Target, a DUF192 domain-containing protein from Enterobacterales: MKKTLLSLTLLATTCQASAQPCTVIFENGQLITLPAAVTQADQVKGLSGDNHNTGLILAWNTAEPRAVWMKNTPNPLTAAFISANGVIQSVQDMQPNSDTAHSSLHPTIAIIEMRTEKFKQFKLSKGDKVISSQCFPLK

Starting antibody Fv, numbered sequentially along each chain: VH: QVHLQQSGAELMKPGASVKISCKATGYKLADHLMEWVKQRPGHGLEWLGEILPALGYTHYNEKFKGKATFTTDTSSNTAYMQLSSLTSEDSAVYYCSRIDGSTGTDYWGQGTSVTVSS VL: DIVMTQATPSIPVTPGESVSISCRSNKSLEDSDGDIYLYWFLQRPGQSPRLLIFRNSNRASGVPDRFSGSGSGTAFTLRISRVEAADVGIYFCLQDLNFTETFGAGTKLELK

Co-folded model of the target and the binder:
């Protein structure tokens, strides 16, 4: 009886878990693991209203023009825009709570968002290349 | 200088449709969130919804889904709101606005009066 | 759905008085870090609305320091010290926690 109740509690907890984690590996050896946002609803929400998360990966199956915003997002974030071949096409610093869109320069398959100070620790810049990803395809 | 210029007053018959314009100057409309607001006499302000073209984002107040439709023309830097199947309850002043919650800066159009006569 | 209530529809004032305008929500407007998505607007007679207070307690550009916003959770107050004749109009609160925005019904400030 107690084992059955504990199992049901664990199943309920896993049903309420955050977005599936995604590990991205760069050619320079850096490894980033963050929750993935793969639905439009999760992508629009981003990190708004939840300042405890250190980052998010917005991911798609196809490269298209993309944008992100900072509505109700009180911490400075940096967005790395990733092309279908895995190359970081641009890195953009984003101001808290701005209503301004930050747009890709080229078709984009994924966007890595994180706290600006945290992003600096990975020493990533335009031209760096993703060689492996769990949540978006690479060409 | 940022400015939002709305189209002029409209006198409409029930069942018709009307399209209100909001021309932005001083900034690129496609890159910023725009709000639409309704004000009937004695009813205060009602939020109709918002659009950000660069995100492909449009969100309507549930009450006005199917009534209001937001579009933009980035080449003319102009936003539009269309009201369909007009009734007397659609008689109001309609505003476009841009409100930046980061800087506390807001811009409002002068309002467009729509009157639906029976 | 978040419902905003301004229980007092009208407040008569004499210039020089201080006044408080209340706004309540049926759900907390705070995020997990304590940021509050509550806004105050003034609409003067014959004019478009104008932002006074953004994110609960921050004055918009050009708003005098005699206007202040405060509150937490579900209860919020706009305080106007030393009311002037130019302060007459309708005061609206607005919430924007979940991208579905809701105005209060408004509180009219009018001279006695």
């Amino acid at each position: 009886m107690k084992k059955t109740l504990l199992s049901l509690t664990l199943l309920a907890t896993t049903c309420q878990a955050s977005a599936q984690p995604c590990t991205v590996i760069f050619e320079n050896g850096q490894l980033i693991t963050l929750p993935a946002a793969v639905t439009q609803a999760d992508q629009v929400k981003g990190l708004s209203g939840d300042n405890h998360n250190t980052g998010l990966i917005l991911a798609w199956n196809t490269a298209e023009p993309r944008a992100v915003w900072m509505k109700n997002t009180p911490n400075p974030l940096t967005a790395a825009f990733i092309s279908a071949n895995g190359v970081i096409q641009s890195v953009q610093d984003m101001q808290p709570n701005s209503d301004t869109a930050h747009s890709s320069l080229h078709p984009t398959i994924a966007i890595i968002e994180m706290r600006t100070e945290k992003f600096k620790q990975f020493k990533l810049s335009k031209g760096d290349k993703v060689i492996s990803s769990q949540c978006f395809p690479l060409k | 200088q940022v400015h939002l210029q709305q189209s002029g007053a409209e006198l409409m018959k029930p069942g018709a449709s009307v399209k209100i314009s909001c021309k932005a100057t001083g900034y690129k409309l496609a890159d910023h969130l725009m709000e639409w607001v309704k004000q009937r006499p004695g009813h205060g302000l009602e939020w109709l919804g918002e659009i950000l073209p660069a995100l492909g984002y449009t969100h309507y107040n549930e009450k006005f889904k199917g009534k209001a439709t937001f579009t933009t023309d980035t080449s003319s830097n102009t936003a539009y709101m269309q009201l369909s199947s007009l009734t007397s309850e659609d008689s109001a002043v309609y505003y476009c606005s841009r409100i930046d919650g980061s800087t506390g800066t807001d811009y409002w159009g002068q309002g467009t009066s729509v009157t639906v006569s029976s | 759905d978040i419902v905003m209530t301004q229980a007092t529809p009208s407040i008569p004032v004499t210039p020089g008085e201080s006044v408080s305008i209340s706004c309540r929500s049926n759900k907390s407007l705070e995020d997990s870090d304590g940021d509050i998505y509550l806004y105050w607007f003034l609409q003067r007679p014959g004019q478009s609305p104008r932002l006074l207070i953004f994110r609960n307690s921050n004055r918009a550009s050009g708003v005098p320091d005699r206007f202040s916003g405060s509150g937490s959770g579900t209860a919020f107050t706009l305080r106007i010290s030393r009311v002037e004749a130019a302060d007459v109009g309708i005061y609206f609160c607005l919430q924007d926690l979940n991208f579905t925005e809701t105005f209060g019904a408004g509180t009219k400030l009018e001279l006695k």

All structures and outcomes here are computed predictions, not experimental measurements.

What verdict would you give light Asp96→Gly with light Phe99→Leu, both in CDR-L3, for binding the target?

Prediction: Strongly unfavourable; binding goes down. Asp96 forms a salt bridge with target Lys71 and a backbone hydrogen bond to Asn72, while Phe99 packs against target Val44, Trp69, Lys71 and Asn72. The candidate, lacking both charge and ring, cannot be placed reliably. Either loss could be responsible.

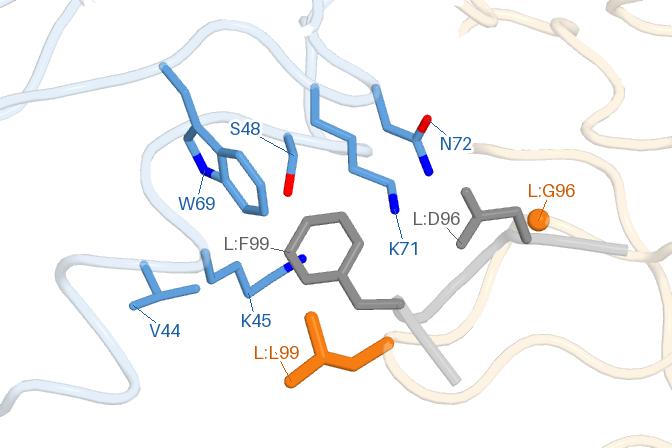
Light Asp96→Gly and Phe99→Leu overlaid on the earlier pose near target Trp69, Lys71 and Asn72, with old side chains gray, new ones orange and target residues blue. Throughout, dashed lines are the polar contacts of just the one model drawn; the description keeps to bonds found in a majority of the models.

Does heavy Leu33→Tyr in CDR-H1, with heavy Asp100→Asn in CDR-H3, damage binding?

Prediction: It does, severely, and no dependable pose emerges. Leu33 nestles against target Trp69 and Lys71, where tyrosine may be too bulky. Neutralising Asp100 should ease repulsion from target Asp99, but any benefit is hidden in this pairing.

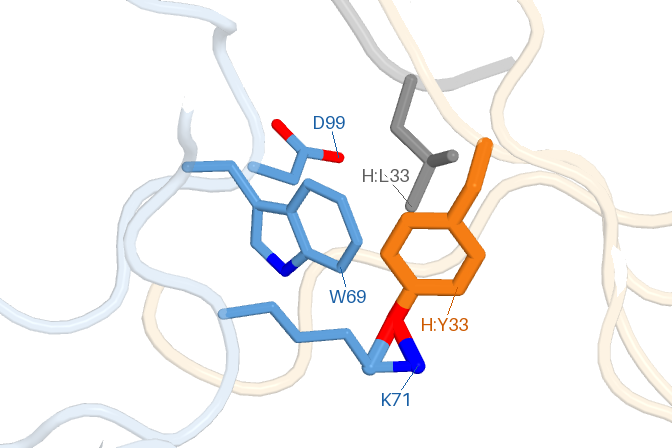
Heavy Leu33→Tyr beside target Trp69, Lys71 and Asp99.

Is light Phe99→Thr alone a gain or a loss for binding?

Prediction: Seemingly a large loss, leaving the binding mode uncertain. Small, polar threonine probably cannot cover target Val44, Trp69 and Lys71 as the phenyl ring does. This change isolates Phe99 as important.

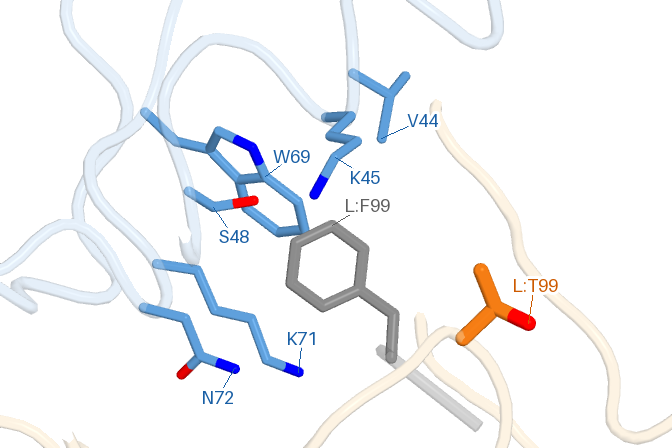
Light Phe99→Thr overlaid on the earlier pose near target Val44, Trp69, Lys71 and Asn72.

What do light Tyr37→Arg and Tyr39→Leu, in CDR-L1, do to binding?

Prediction: They impair it greatly, and no convincing complex forms. Tyr37 lies against target Asn72 and hydrogen-bonds to its backbone, whereas Tyr39 only grazes it. Flexible arginine may replace that ring poorly, though Tyr39 could also support the loop.

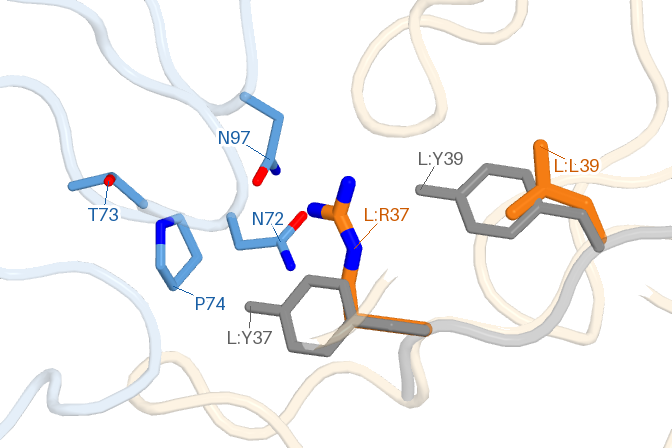
Light Tyr37→Arg and Tyr39→Leu overlaid on the earlier pose near target Asn72, Thr73 and Pro74.

How would you judge light Ser32→Phe with light Tyr37→Lys, both in CDR-L1?

Prediction: Very unfavourable; binding drops and the pose is unresolved. Ser32 skims target Gly49, Asp50 and Asn51, a polar loop that may suit phenylalanine badly. Tyrosine's fit against target Asn72 is also given up, so the cause is ambiguous.

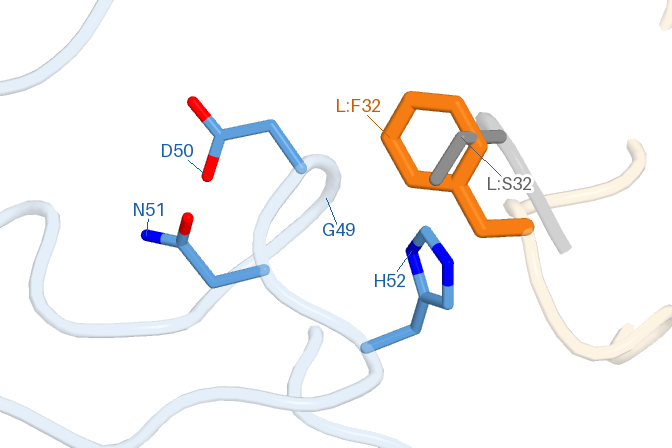
Light Ser32→Phe beside target Gly49, Asp50 and Asn51.

Does light Tyr37→Trp with light Asp96→Pro harm binding?

Prediction: It does; binding suffers badly, with no trustworthy placement. Tryptophan stays aromatic but lacks the hydroxyl that probably bonds to target Asn72. Proline cannot pair with target Lys71 and may distort CDR-L3. The starting design remains the running best.

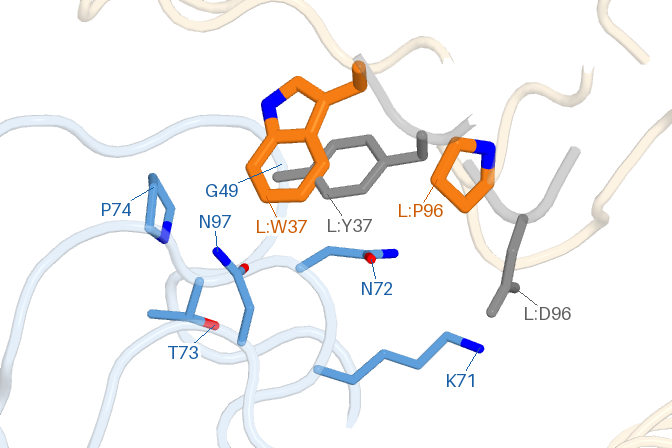
Light Tyr37→Trp and Asp96→Pro around target Lys71 and Asn72.

Would you call light Asp35→Ser, in CDR-L1, a gain or a loss?

Prediction: Seemingly a gain. Asp35 rests on target Pro74, which serine hardly reaches. Elsewhere, heavy His32 gains a hydrogen bond to target Asp99 and light Asp33 settles against target Gly49, while light Leu97 loses its backbone bond to target Asn72. Removing a charge from this acidic loop may help, but the contacts offer no clear explanation. Ser35 enters the running best.

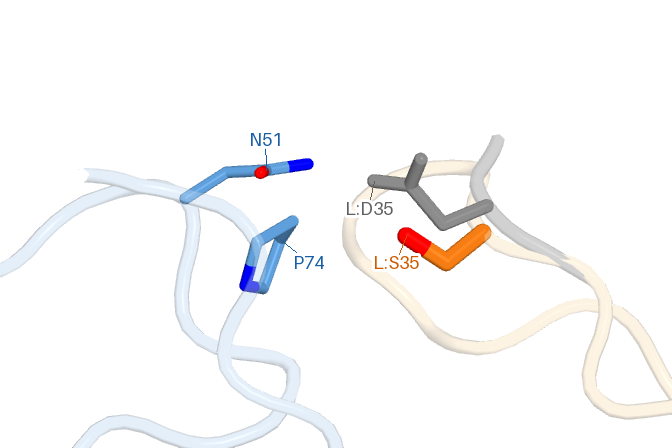
Light Asp35→Ser beside target Asn51 and Pro74.

How do heavy Leu52→Ala in CDR-H2 and light Leu97→Tyr in CDR-L3 affect binding?

Prediction: They impair it sharply, leaving no reliable pose. Leu52 packs against target Trp69 and Ala101, so alanine probably leaves a gap. Leu97 only brushes target Asn72, but tyrosine could crowd that spot.

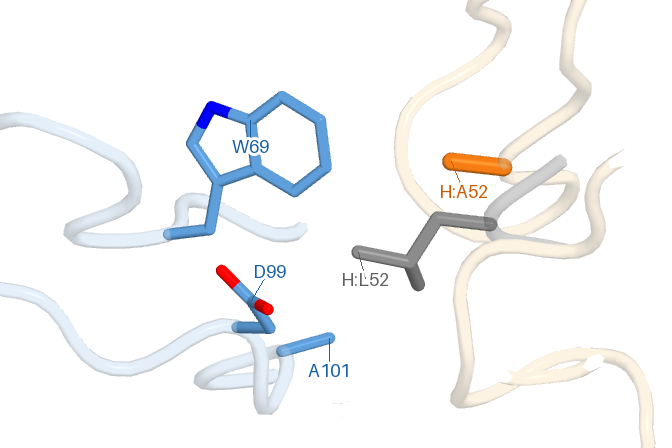
Heavy Leu52→Ala beside target Trp69, Asp99 and Ala101.

What is your verdict on heavy Arg98→Tyr, at the base of CDR-H3, with light Asp96→Ser?

Prediction: Unfavourable; binding goes down. Arg98's salt bridge to target Asp99 disappears, and tyrosine finds no lasting contact. Ser96 keeps the backbone bond to target Asn72 but cannot form the salt bridge to Lys71. Heavy His32 and Leu33 also lose hydrogen bonds to target Asp99. The lost charge pairs plausibly contribute, in unknown proportions.

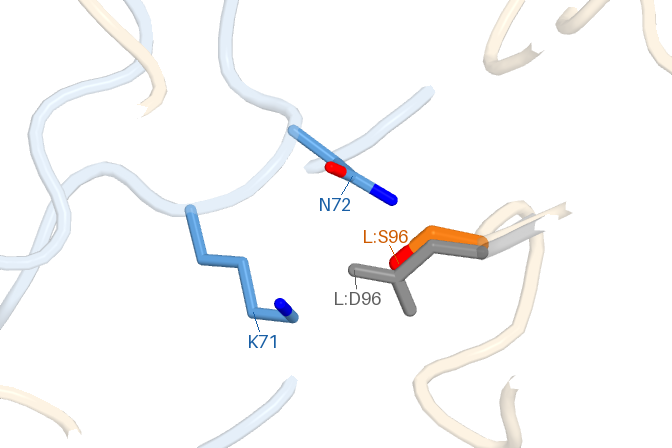
Light Asp96→Ser beside target Lys71 and Asn72.

Assess whether heavy Tyr57→Gln, in CDR-H2, damages binding.

Prediction: It does, drastically, and the complex becomes uncertain. Tyr57 covers target Val44 and Trp69. Narrow, polar glutamine presumably cannot supply the broad face this hydrophobic patch favours.

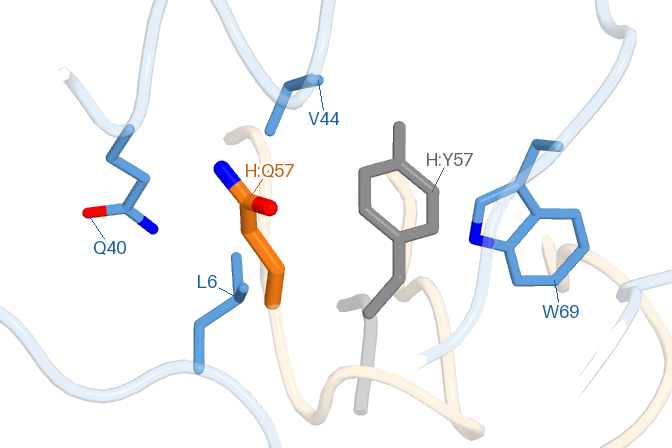
Heavy Tyr57→Gln beside target Gln40, Val44 and Trp69.

Is heavy Leu33→Arg with heavy Tyr57→Phe a gain or a loss?

Prediction: Seemingly a major loss, without a credible pose. Phenylalanine retains a ring for target Val44 and Trp69, so suspicion falls on arginine, which would put positive charge where leucine meets target Lys71. A role for the missing hydroxyl cannot be excluded.

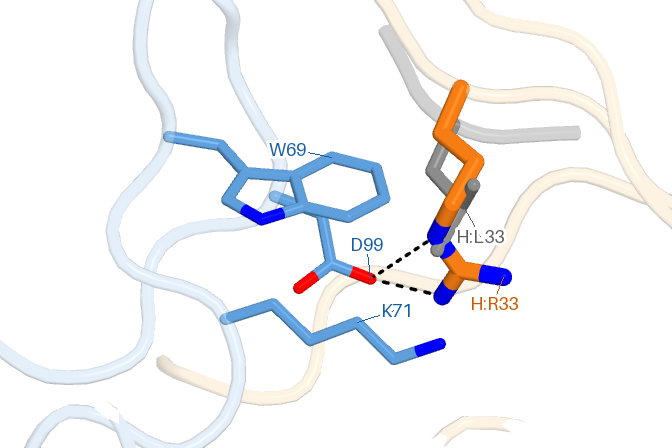
Heavy Leu33→Arg beside target Trp69, Lys71 and Asp99.

Explain what heavy Gly56→Arg in CDR-H2 and heavy Ser102→His in CDR-H3 do to binding.

Prediction: They enhance it. Where Gly56 offers a backbone hydrogen bond to target Gln40, arginine forms a salt bridge with target Glu64, despite nearby Arg66. His102 preserves serine's contacts with target Asn97 and Ser98, adds packing on Gln95 and Pro96, and hydrogen-bonds to the Pro96 backbone. Heavy Gly101 also gains a backbone bond to target Asn97. Either larger side chain may help by extending the interface, and both join the running best.

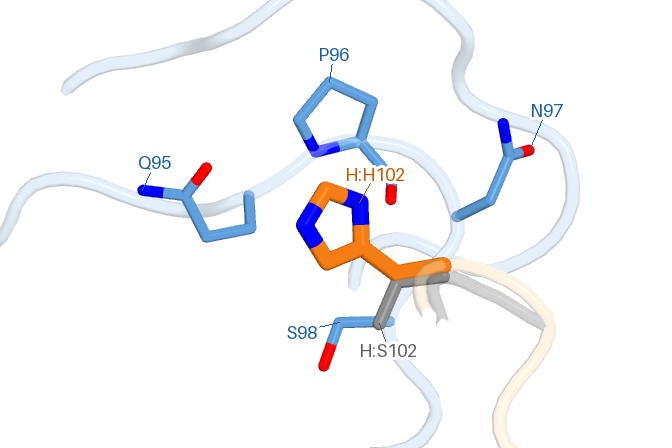
Heavy Ser102→His beside target Gln95, Pro96, Asn97 and Ser98.

What verdict would you give heavy Arg56→His with heavy Tyr57→His?

Prediction: Strongly unfavourable; binding falls. Shorter and mostly neutral, His56 loses the bridge to target Glu64 and makes no stable contact. His57 still meets target Trp69 but misses Val44. Heavy Arg98 also loses its bridge to target Asp99. Histidine seems to supply neither the charge nor the coverage needed here.

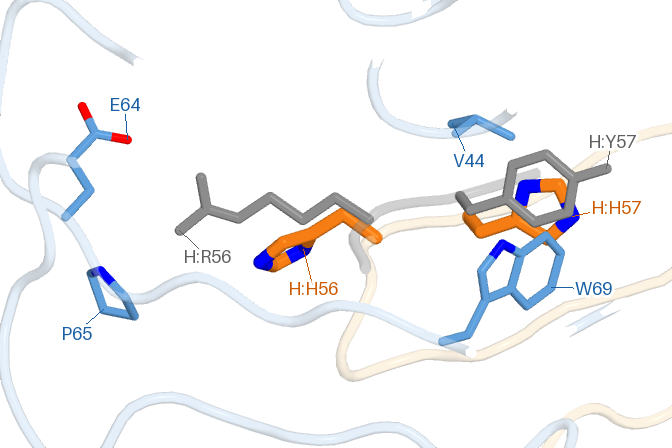
Heavy Arg56→His and Tyr57→His near target Val44, Glu64 and Trp69.

Does heavy Leu55→Ala, in CDR-H2, with heavy His102→Ser damage binding?

Prediction: It does; binding suffers. Leu55 spans target Ala67, Val68, Trp69 and Ala101, while alanine reaches only Ala67. Ser102 gives up the contacts with target Gln95 and Pro96, and light Phe99 slips off target Trp69. Reduced packing at either site could explain the decline.

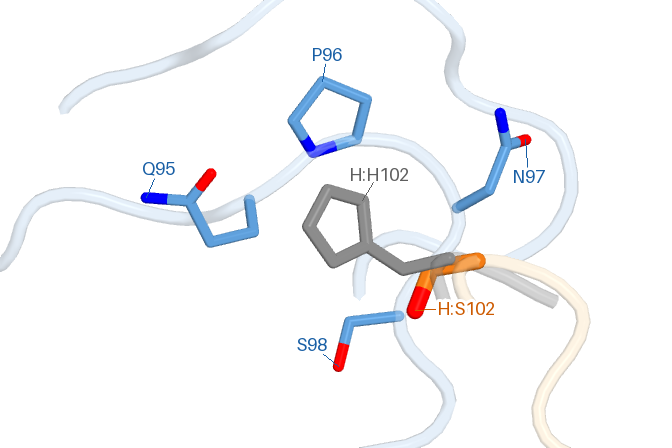
Heavy His102→Ser beside target Gln95, Pro96, Asn97 and Ser98.

In your view, is heavy Leu55→Met with light Asp33→Asn, in CDR-L1, a gain or a loss?

Prediction: Seemingly a gain. Flexible methionine keeps target Ala67, Val68 and Trp69 while exchanging Ala101 for Val44. Asn33 stays on target Pro74, trading aspartate's bonds to Gly49 for packing on Asn51 and a hydrogen bond to Asn75. Around target Asp99, heavy Arg98's salt bridge and His32's hydrogen bond vanish, as does the repulsion from heavy Asp100. Both changes are carried forward, though their separate contributions are unknown.

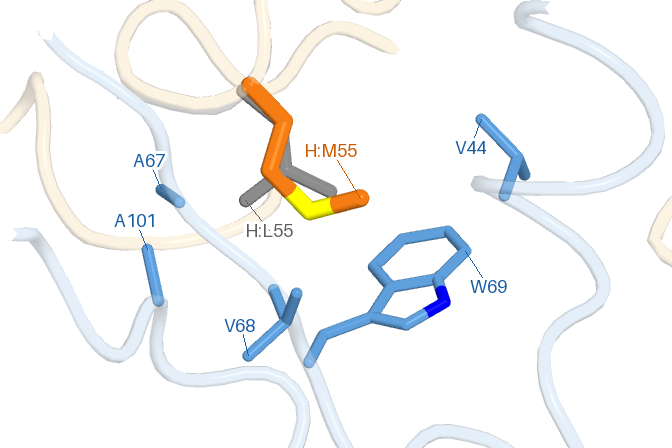
Heavy Leu55→Met beside target Val44, Ala67, Val68, Trp69 and Ala101.

This candidate is the best overall, with a confidently modelled interface and far better predicted binding than the start. It carries heavy Leu55→Met, Gly56→Arg and Ser102→His, plus light Asp33→Asn and Asp35→Ser.

Final sequence: VH: QVHLQQSGAELMKPGASVKISCKATGYKLADHLMEWVKQRPGHGLEWLGEILPAMRYTHYNEKFKGKATFTTDTSSNTAYMQLSSLTSEDSAVYYCSRIDGHTGTDYWGQGTSVTVSS VL: DIVMTQATPSIPVTPGESVSISCRSNKSLEDSNGSIYLYWFLQRPGQSPRLLIFRNSNRASGVPDRFSGSGSGTAFTLRISRVEAADVGIYFCLQDLNFTETFGAGTKLELK

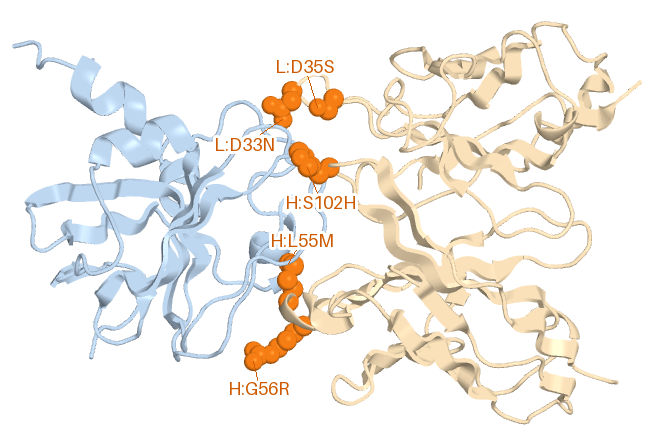
The final complex, with the target pale blue, the binder pale orange and side chains differing from the start as orange spheres.

The predictions favour a binder that covers target Val44 and Trp69 with large aromatic side chains at heavy 57 and light 99, the clearest requirements. Aliphatic residues at heavy 33, 52 and 55 complete that patch. Target Lys71 is best met by acids, here heavy Glu50 and light Asp96 and Glu101, and target Asn72 by light Tyr37.

At the edges, the predictions favour serine at light 35 and, on evidence from paired changes, arginine at heavy 56, histidine at heavy 102 and neutral asparagine at light 33. The salt bridge to target Asp99 appears dispensable. They disfavour shrinking the hydrophobic side chains around Trp69 or making them polar and, less certainly, replacing light Tyr37, removing light Asp96's charge, or putting bulk or positive charge beside target Lys71.